The target is a PaaI family thioesterase from Gammaproteobacteria.

Target sequence: MKDLKEKMKKFLGSKPEFLSILGFEDFSFDEEKNTYSCVFNPTTALTHSNGTIVQGGFVAGMLDSAMSQFILNIHEFKVNPLTLDLDVKYLMSCRPGKLEVHAKILKMGKSIAFTSAEMYQEGNLIARASSTSKLITFR

Starting minibinder sequence: SSAEDEGFNVRERYFARQFRAVAREEGREGVASAASLLRLVREQNGAEWAEDVEAQFKKMGDLKEVSLQQFLEANSKVV

Every structure here, and the effect of every change, comes from a computational prediction rather than a measurement.

## Trial 1: E6H/R13M/E43Y

We take the starting design as our template and apply E6H/R13M/E43Y. In the binder's first helix, R13 lies against target F29 and E31. Binder E6, in a loop, and E43, in the second helix, only graze target K2 and K107, respectively.

Predicted binding is about the same, so the template stays. M13 keeps both of arginine's partners, and binder Y14 gains a contact with target M108. Methionine can plausibly stand in for arginine's long hydrocarbon stem.

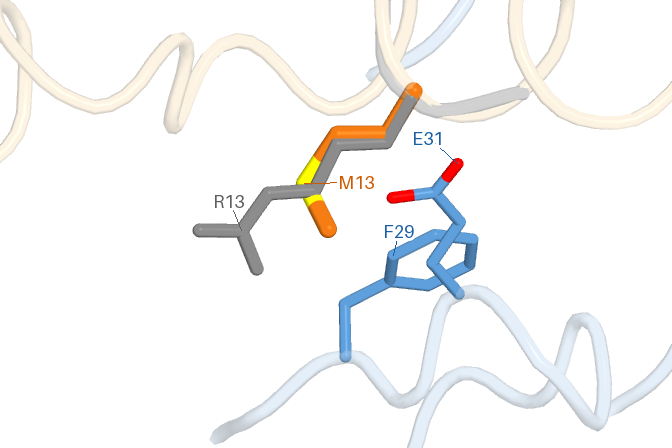
R13M beside target F29 and E31, with the old side chain in gray, the new one in orange and target residues in blue. The close-ups each come from a single predicted structure, whose polar contacts are dashed; some don't hold up in repeat predictions, and the text doesn't count them.

## Trial 2: R13M/Y14I

Now consider R13M/Y14I, two neighbors in the first helix. Binder R13 rests on target F29 and E31, and Y14 on target I74.

This variant is predicted to bind more weakly, and we leave it behind. Its placement on the target is too uncertain to read contacts from. Since R13M is tolerated in trial 1, suspicion falls on losing the large aromatic ring at 14, though Y14I is not tested alone.

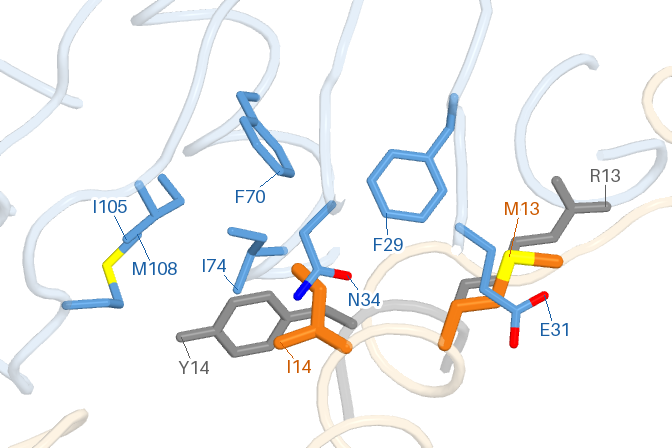
Y14I and R13M, with target residues including F29, E31, F70 and I74.

## Trial 3: L40R/Q44V

L40R/Q44V takes us to the second helix. Binder L40 has no lasting contact with the target, while the backbone of Q44 hydrogen bonds to the backbone of target M108.

The modelled interaction gets weaker, and the template is unchanged. No reliable bound arrangement emerges. Valine is a poor helix former and might disturb that backbone bond, or arginine might upset the binder's own packing; we cannot separate the two.

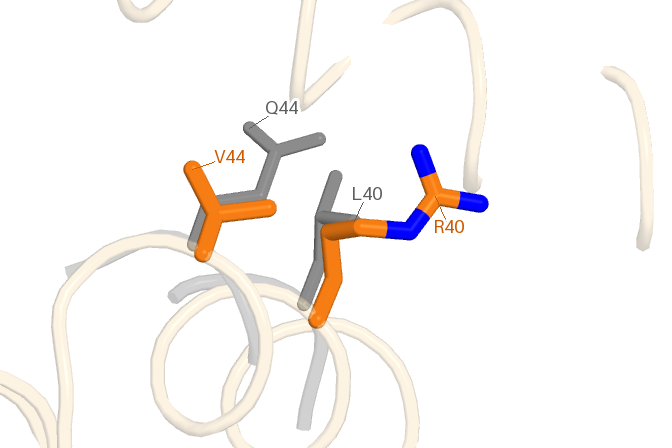
Q44V and L40R, with no target residue near enough to show.

## Trial 4: K58R

K58R swaps one positive side chain for another in the binder's third helix, where K58 makes no consistent contact with the target.

The change is predicted to be neutral and is not kept. Arginine finds no steady partner either, as we might expect of a conservative swap outside the interface.

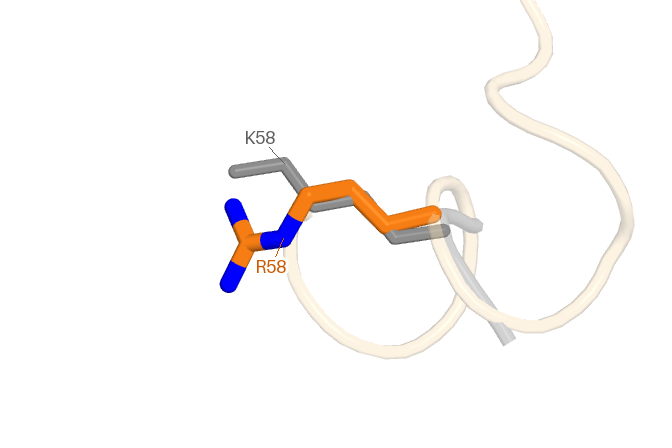
K58R, with no target residue within drawing range.

## Trial 5: V10L/E48A

Next is V10L/E48A. Binder V10, in the first helix, sits in a largely hydrophobic patch formed by target L4, F29, F70 and N73. E48, in the third helix, leans on target K110.

There is no clear shift in predicted binding, so we keep the template. L10 additionally reaches target Y36 and I74, and A48 still touches K110. Extra contacts need not bring a gain, although a benefit at one position could be hiding a cost at the other.

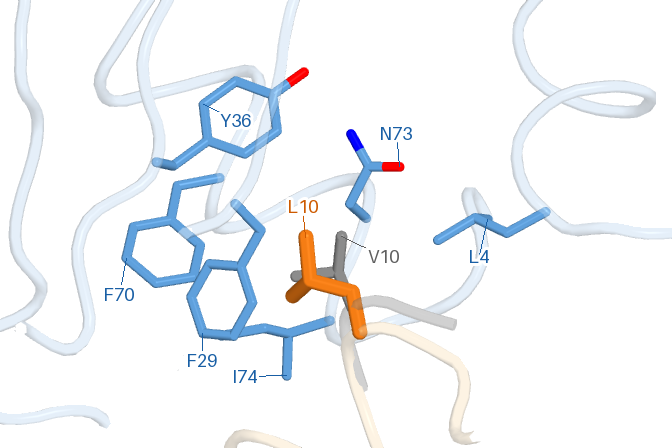
V10L among target L4, F29, Y36, F70, N73 and I74.

## Trial 6: N9T/V10I

In N9T/V10I, we replace a loop asparagine that hydrogen bonds to target E76, along with the same valine that meets target L4, F29, F70 and N73.

Predicted binding is stronger, and this becomes the template. T9 gives up the hydrogen bond and only brushes target D3, K7 and E76. I10 keeps valine's partners and adds target Y36. Isoleucine may fill the patch better while preserving valine's branching near the backbone, but the gain belongs to the pair of changes.

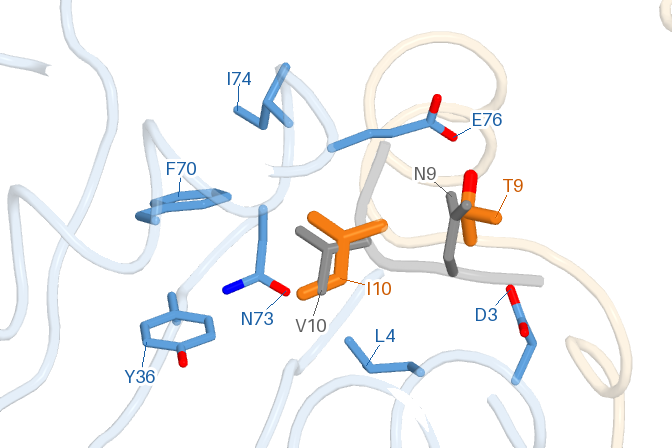
V10I and N9T, with target residues including L4, Y36, F70 and E76.

## Trial 7: T9V/D52K

T9V/D52K alters binder T9, with its faint contacts to target D3, K7 and E76, and D52, which forms a salt bridge from the third helix to target K110.

The modelled interaction gets much weaker, and both changes are dropped. There is no trustworthy pose to inspect. A likely cause is that lysine at 52 turns attraction to target K110 into repulsion, though losing threonine's hydroxyl may contribute.

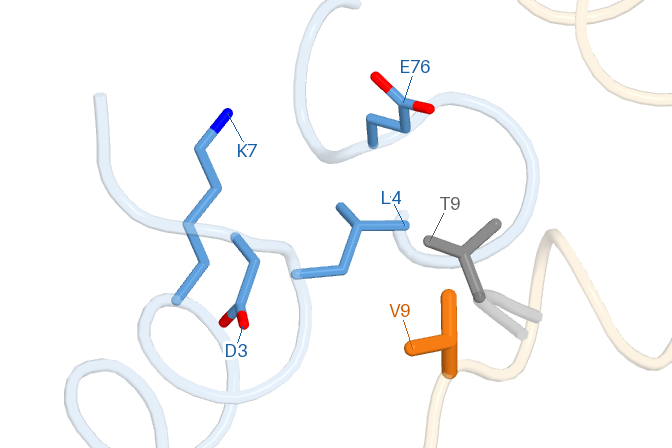
T9V near target D3, L4, K7 and E76.

## Trial 8: S1W/D5N

S1W/D5N falls in the binder's opening loop. S1 has no regular partner on the target, and D5 sits near target E31, which shares its negative charge.

Predicted binding holds roughly level, and the template stays. W1 now lies against target F27, while N5 makes no stable contact. Removing a like charge and adding an aromatic contact may count for little if this loop is mobile.

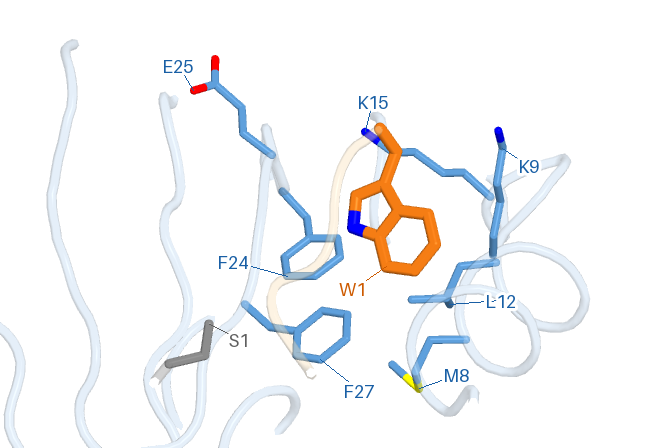
S1W, with the old binder overlaid on the new pose, near target residues including L12, F24 and F27.

## Trial 9: D5E/A16F

Both positions in D5E/A16F are near target E31. Binder D5 brings a like charge close to it, and A16, in the first helix, just reaches it.

Together the changes are predicted to be neutral, and neither is retained. E5 has no settled contact, F16 rests on target E31, and binder R20 and R24 gain salt bridges to target E32. Such contacts may add little because water competes well for charged groups.

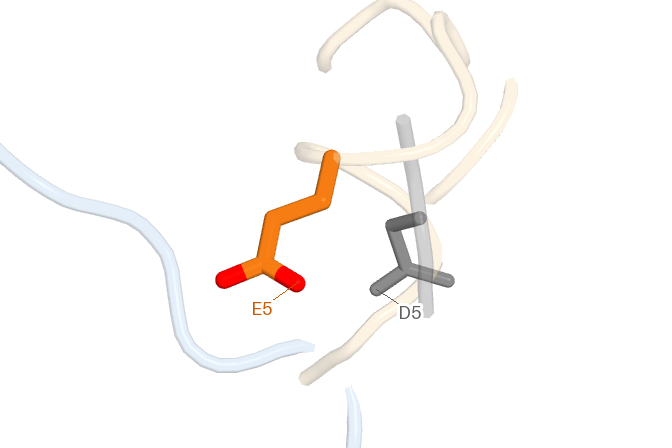
D5E, with the old binder overlaid on the new pose and no target residue close enough to show.

## Trial 10: D5T/E43Q/V79Q

D5T/E43Q/V79Q spans the binder. D5 is close to target E31, E43 lightly touches target K107, and the terminal V79 has a backbone hydrogen bond to target K110.

This design is predicted to bind more tightly and becomes the template. T5 packs against target E31 and hydrogen bonds to it, and binder R20 gains a salt bridge to target E32. Q43 and Q79 only skim K107 and K110. Trading repulsion for a hydrogen bond at 5 is an appealing explanation, but none of the three changes is isolated.

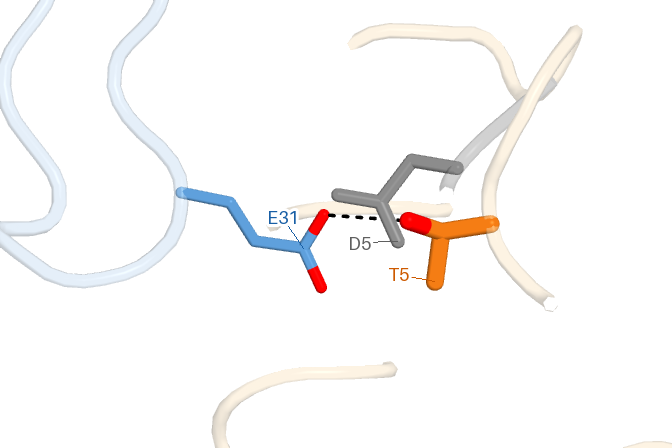
D5T next to target E31.

## Trial 11: R17H

R17H is a single change in the first helix. Binder R17 hydrogen bonds to the backbone of target E31 and E32 and lies against target N34.

The modelled interaction gets stronger, so H17 joins the template. In this structure histidine keeps the N34 contact without those hydrogen bonds, and binder Y14 now reaches target I105. Perhaps the more compact side chain lets the helix settle better against the target.

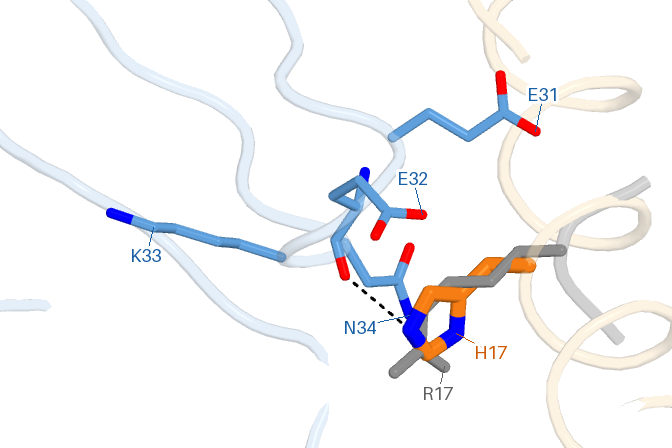
R17H alongside target E31, E32, K33 and N34.

## Trial 12: N45F/Q79V

With N45F/Q79V we change binder N45, which hydrogen bonds from the second helix to the backbone of target M108, and Q79, whose backbone bonds to target K110.

Predicted binding is far weaker, and the template stands. F45 presses on target I74 and M108, but its ring cannot make the hydrogen bond, and V79 hardly reaches K110. Binder E48 also loses a salt bridge to K110, and W49 its contact with target G109. The bond from N45 may hold this region in register, though the return to valine could matter too.

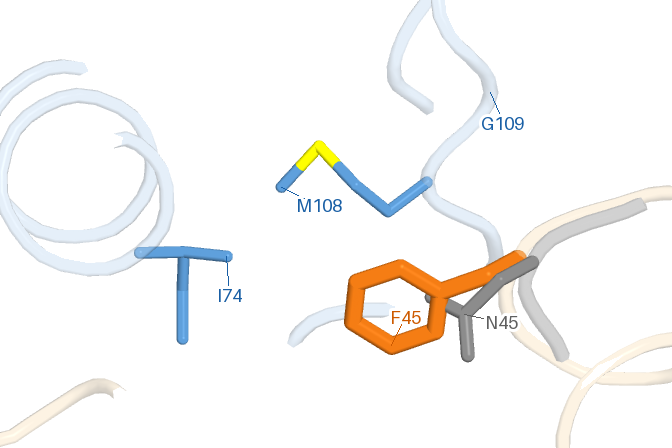
N45F beside target I74, M108 and G109.

## Trial 13: R11V/E48K

R11V/E48K involves two charged binder residues. R11, in the first helix, hydrogen bonds to the backbone of target I74 and lies along I74 and E76. E48 rests against target K110 and forms a salt bridge with it.

The pair is predicted to be strongly deleterious and is discarded. V11 keeps the packing but loses the hydrogen bond, and K48 no longer holds on to the target. Both the missing bond and a positive charge near target K110 are plausible causes.

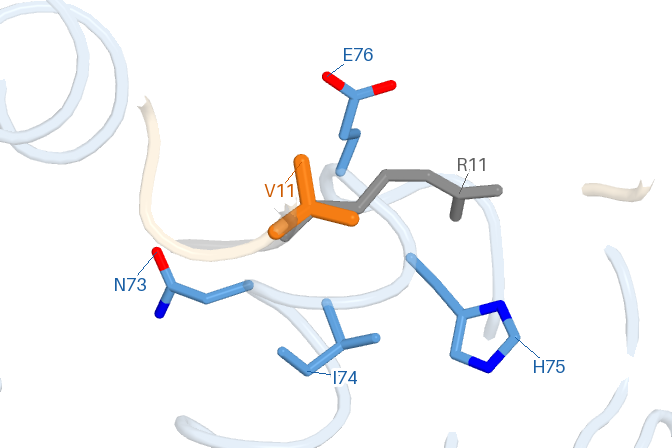
R11V with target N73, I74, H75 and E76.

## Trial 14: S1L/R11P/E48D

Now we have S1L/R11P/E48D. In the template, binder S1 grazes target E31 and E32, R11 bonds to the backbone of target I74, and E48 pairs with target K110.

The variant is predicted to bind more weakly, so it is set aside. L1 has no steady partner. P11 sits against target L4, N73 and I74 but cannot donate a hydrogen bond, and the shorter D48 touches K110 without a salt bridge. As in trial 13, these two polar links vanish together, and new packing apparently fails to compensate.

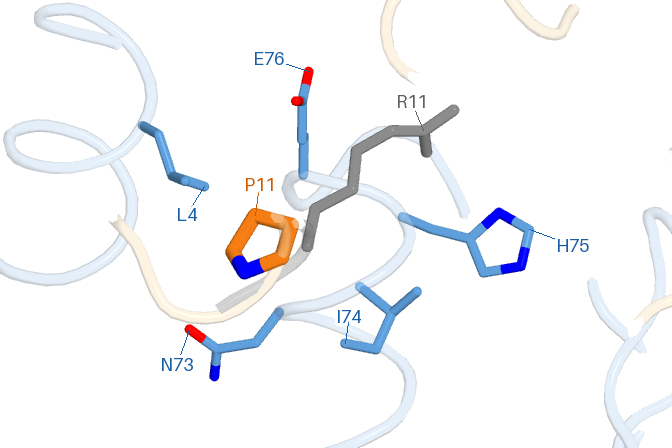
R11P among target L4, N73, I74, H75 and E76.

## Trial 15: N45D

N45D exchanges an amide for a carboxylate of nearly the same shape. The binder's asparagine hydrogen bonds to the backbone of target M108.

The modelled interaction becomes far weaker, and N45 stays. D45 makes only glancing contact with target M108 and G109. As in trial 12, binder E48 loses its salt bridge and W49 loses target G109. Asparagine can donate a hydrogen bond to a backbone carbonyl, whereas neither aspartate nor phenylalanine has a side chain suited to this, which would explain both results.

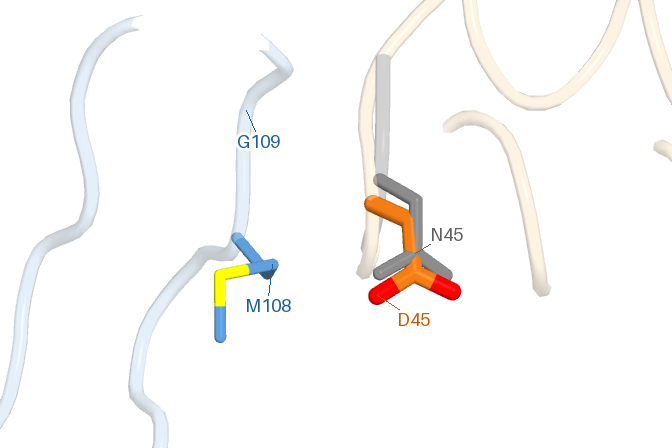
N45D next to target M108 and G109.

## Trial 16: F8L/Q44M

F8L/Q44M pairs a loop change with one in the second helix. Binder F8 scarcely touches target M1, and Q44 bonds backbone to backbone with target M108.

The combination is predicted to be beneficial, and we carry it forward. L8 has no persistent contact, and M44 preserves the backbone bond. Binder R13 gains a hydrogen bond to the backbone of target F29, while T5 lets go of target E31. Methionine suits a helix better than the valine of trial 3, but the local contacts do not explain the gain over glutamine.

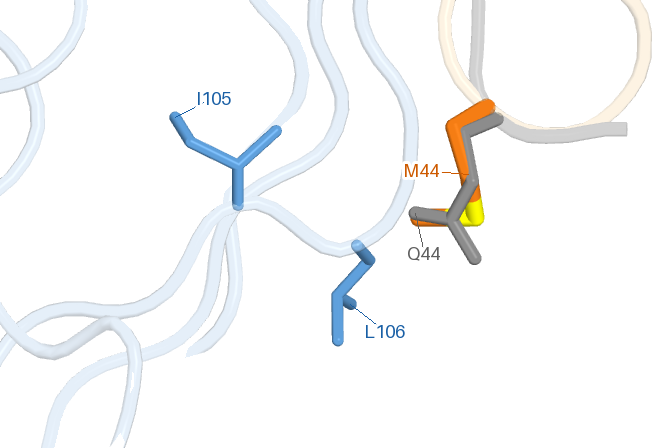
Q44M near target I105 and L106.

## Trial 17: F15Y

F15Y adds a hydroxyl to a ring in the binder's first helix. F15 has only marginal contact with target I74.

Predicted binding is much weaker, so phenylalanine remains. Y15 touches I74 just as lightly, leaving the result unexplained by interface contacts. One possibility is that the polar hydroxyl disrupts packing within the binder.

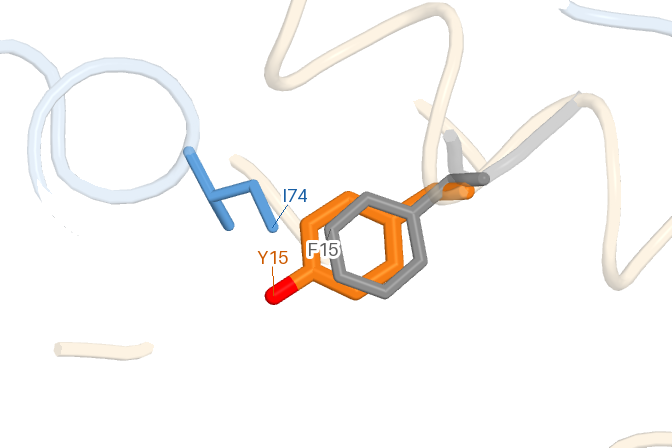
F15Y beside target I74.

## Trial 18: A16S/R20E/Q79R

In A16S/R20E/Q79R, two first-helix positions face target E31: A16 brushes it and R20 forms a salt bridge with it. Binder Q79 bonds through its backbone to target K110.

The modelled interaction weakens, and the template is retained. S16 still brushes E31, E20 loses contact, and R79 only grazes target K78 and K110. Placing an acid near a glutamate and a base near lysines probably costs something, but we cannot apportion the effect.

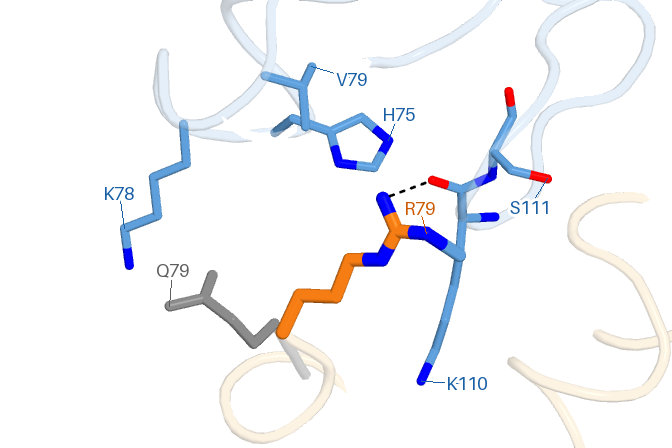
Binder Q79R with target H75, K78, V79, K110 and S111.

## The best design and what the predictions favor

The best design is the template from trial 16. It carries D5T/F8L/N9T/V10I/R17H/E43Q/Q44M/V79Q and is predicted to bind far more tightly than the start, with a confidently modelled interface.

Final sequence: SSAETEGLTIRERYFAHQFRAVAREEGREGVASAASLLRLVRQMNGAEWAEDVEAQFKKMGDLKEVSLQQFLEANSKVQ

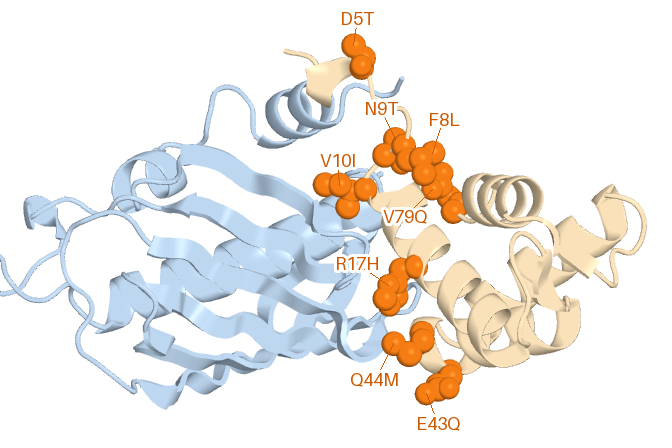
The whole final complex, with the target in pale blue, the binder in pale orange and side chains that differ from the start as orange spheres.

So what does this target want? Along the binder's first helix, the predictions favor a hydrophobic center with polar edges. Isoleucine at 10 fits against target F27, F29, Y36, F70 and N73, and tyrosine at 14 covers target N34, F70, I74 and I105. Around them, binder R11, R13 and H17 hydrogen bond to the target's backbone, while R13 and R20 pair with target E31. Histidine at 17 is the one predicted gain traced to a single change.

Across target M108 to K110, the predictions favor a helix-friendly residue at binder 44 that keeps the backbone bond and, most clearly, asparagine at 45. The best design also keeps W49 against target H75, G109 and K110, with the acidic E48 and D52 facing that lysine.

The clearest changes to avoid are N45D and F15Y, each predicted to be very costly on its own. Combined changes also argue against removing the ring at binder 14, losing the hydrogen bond from 11, or reversing the charge at 20, 48 or 52.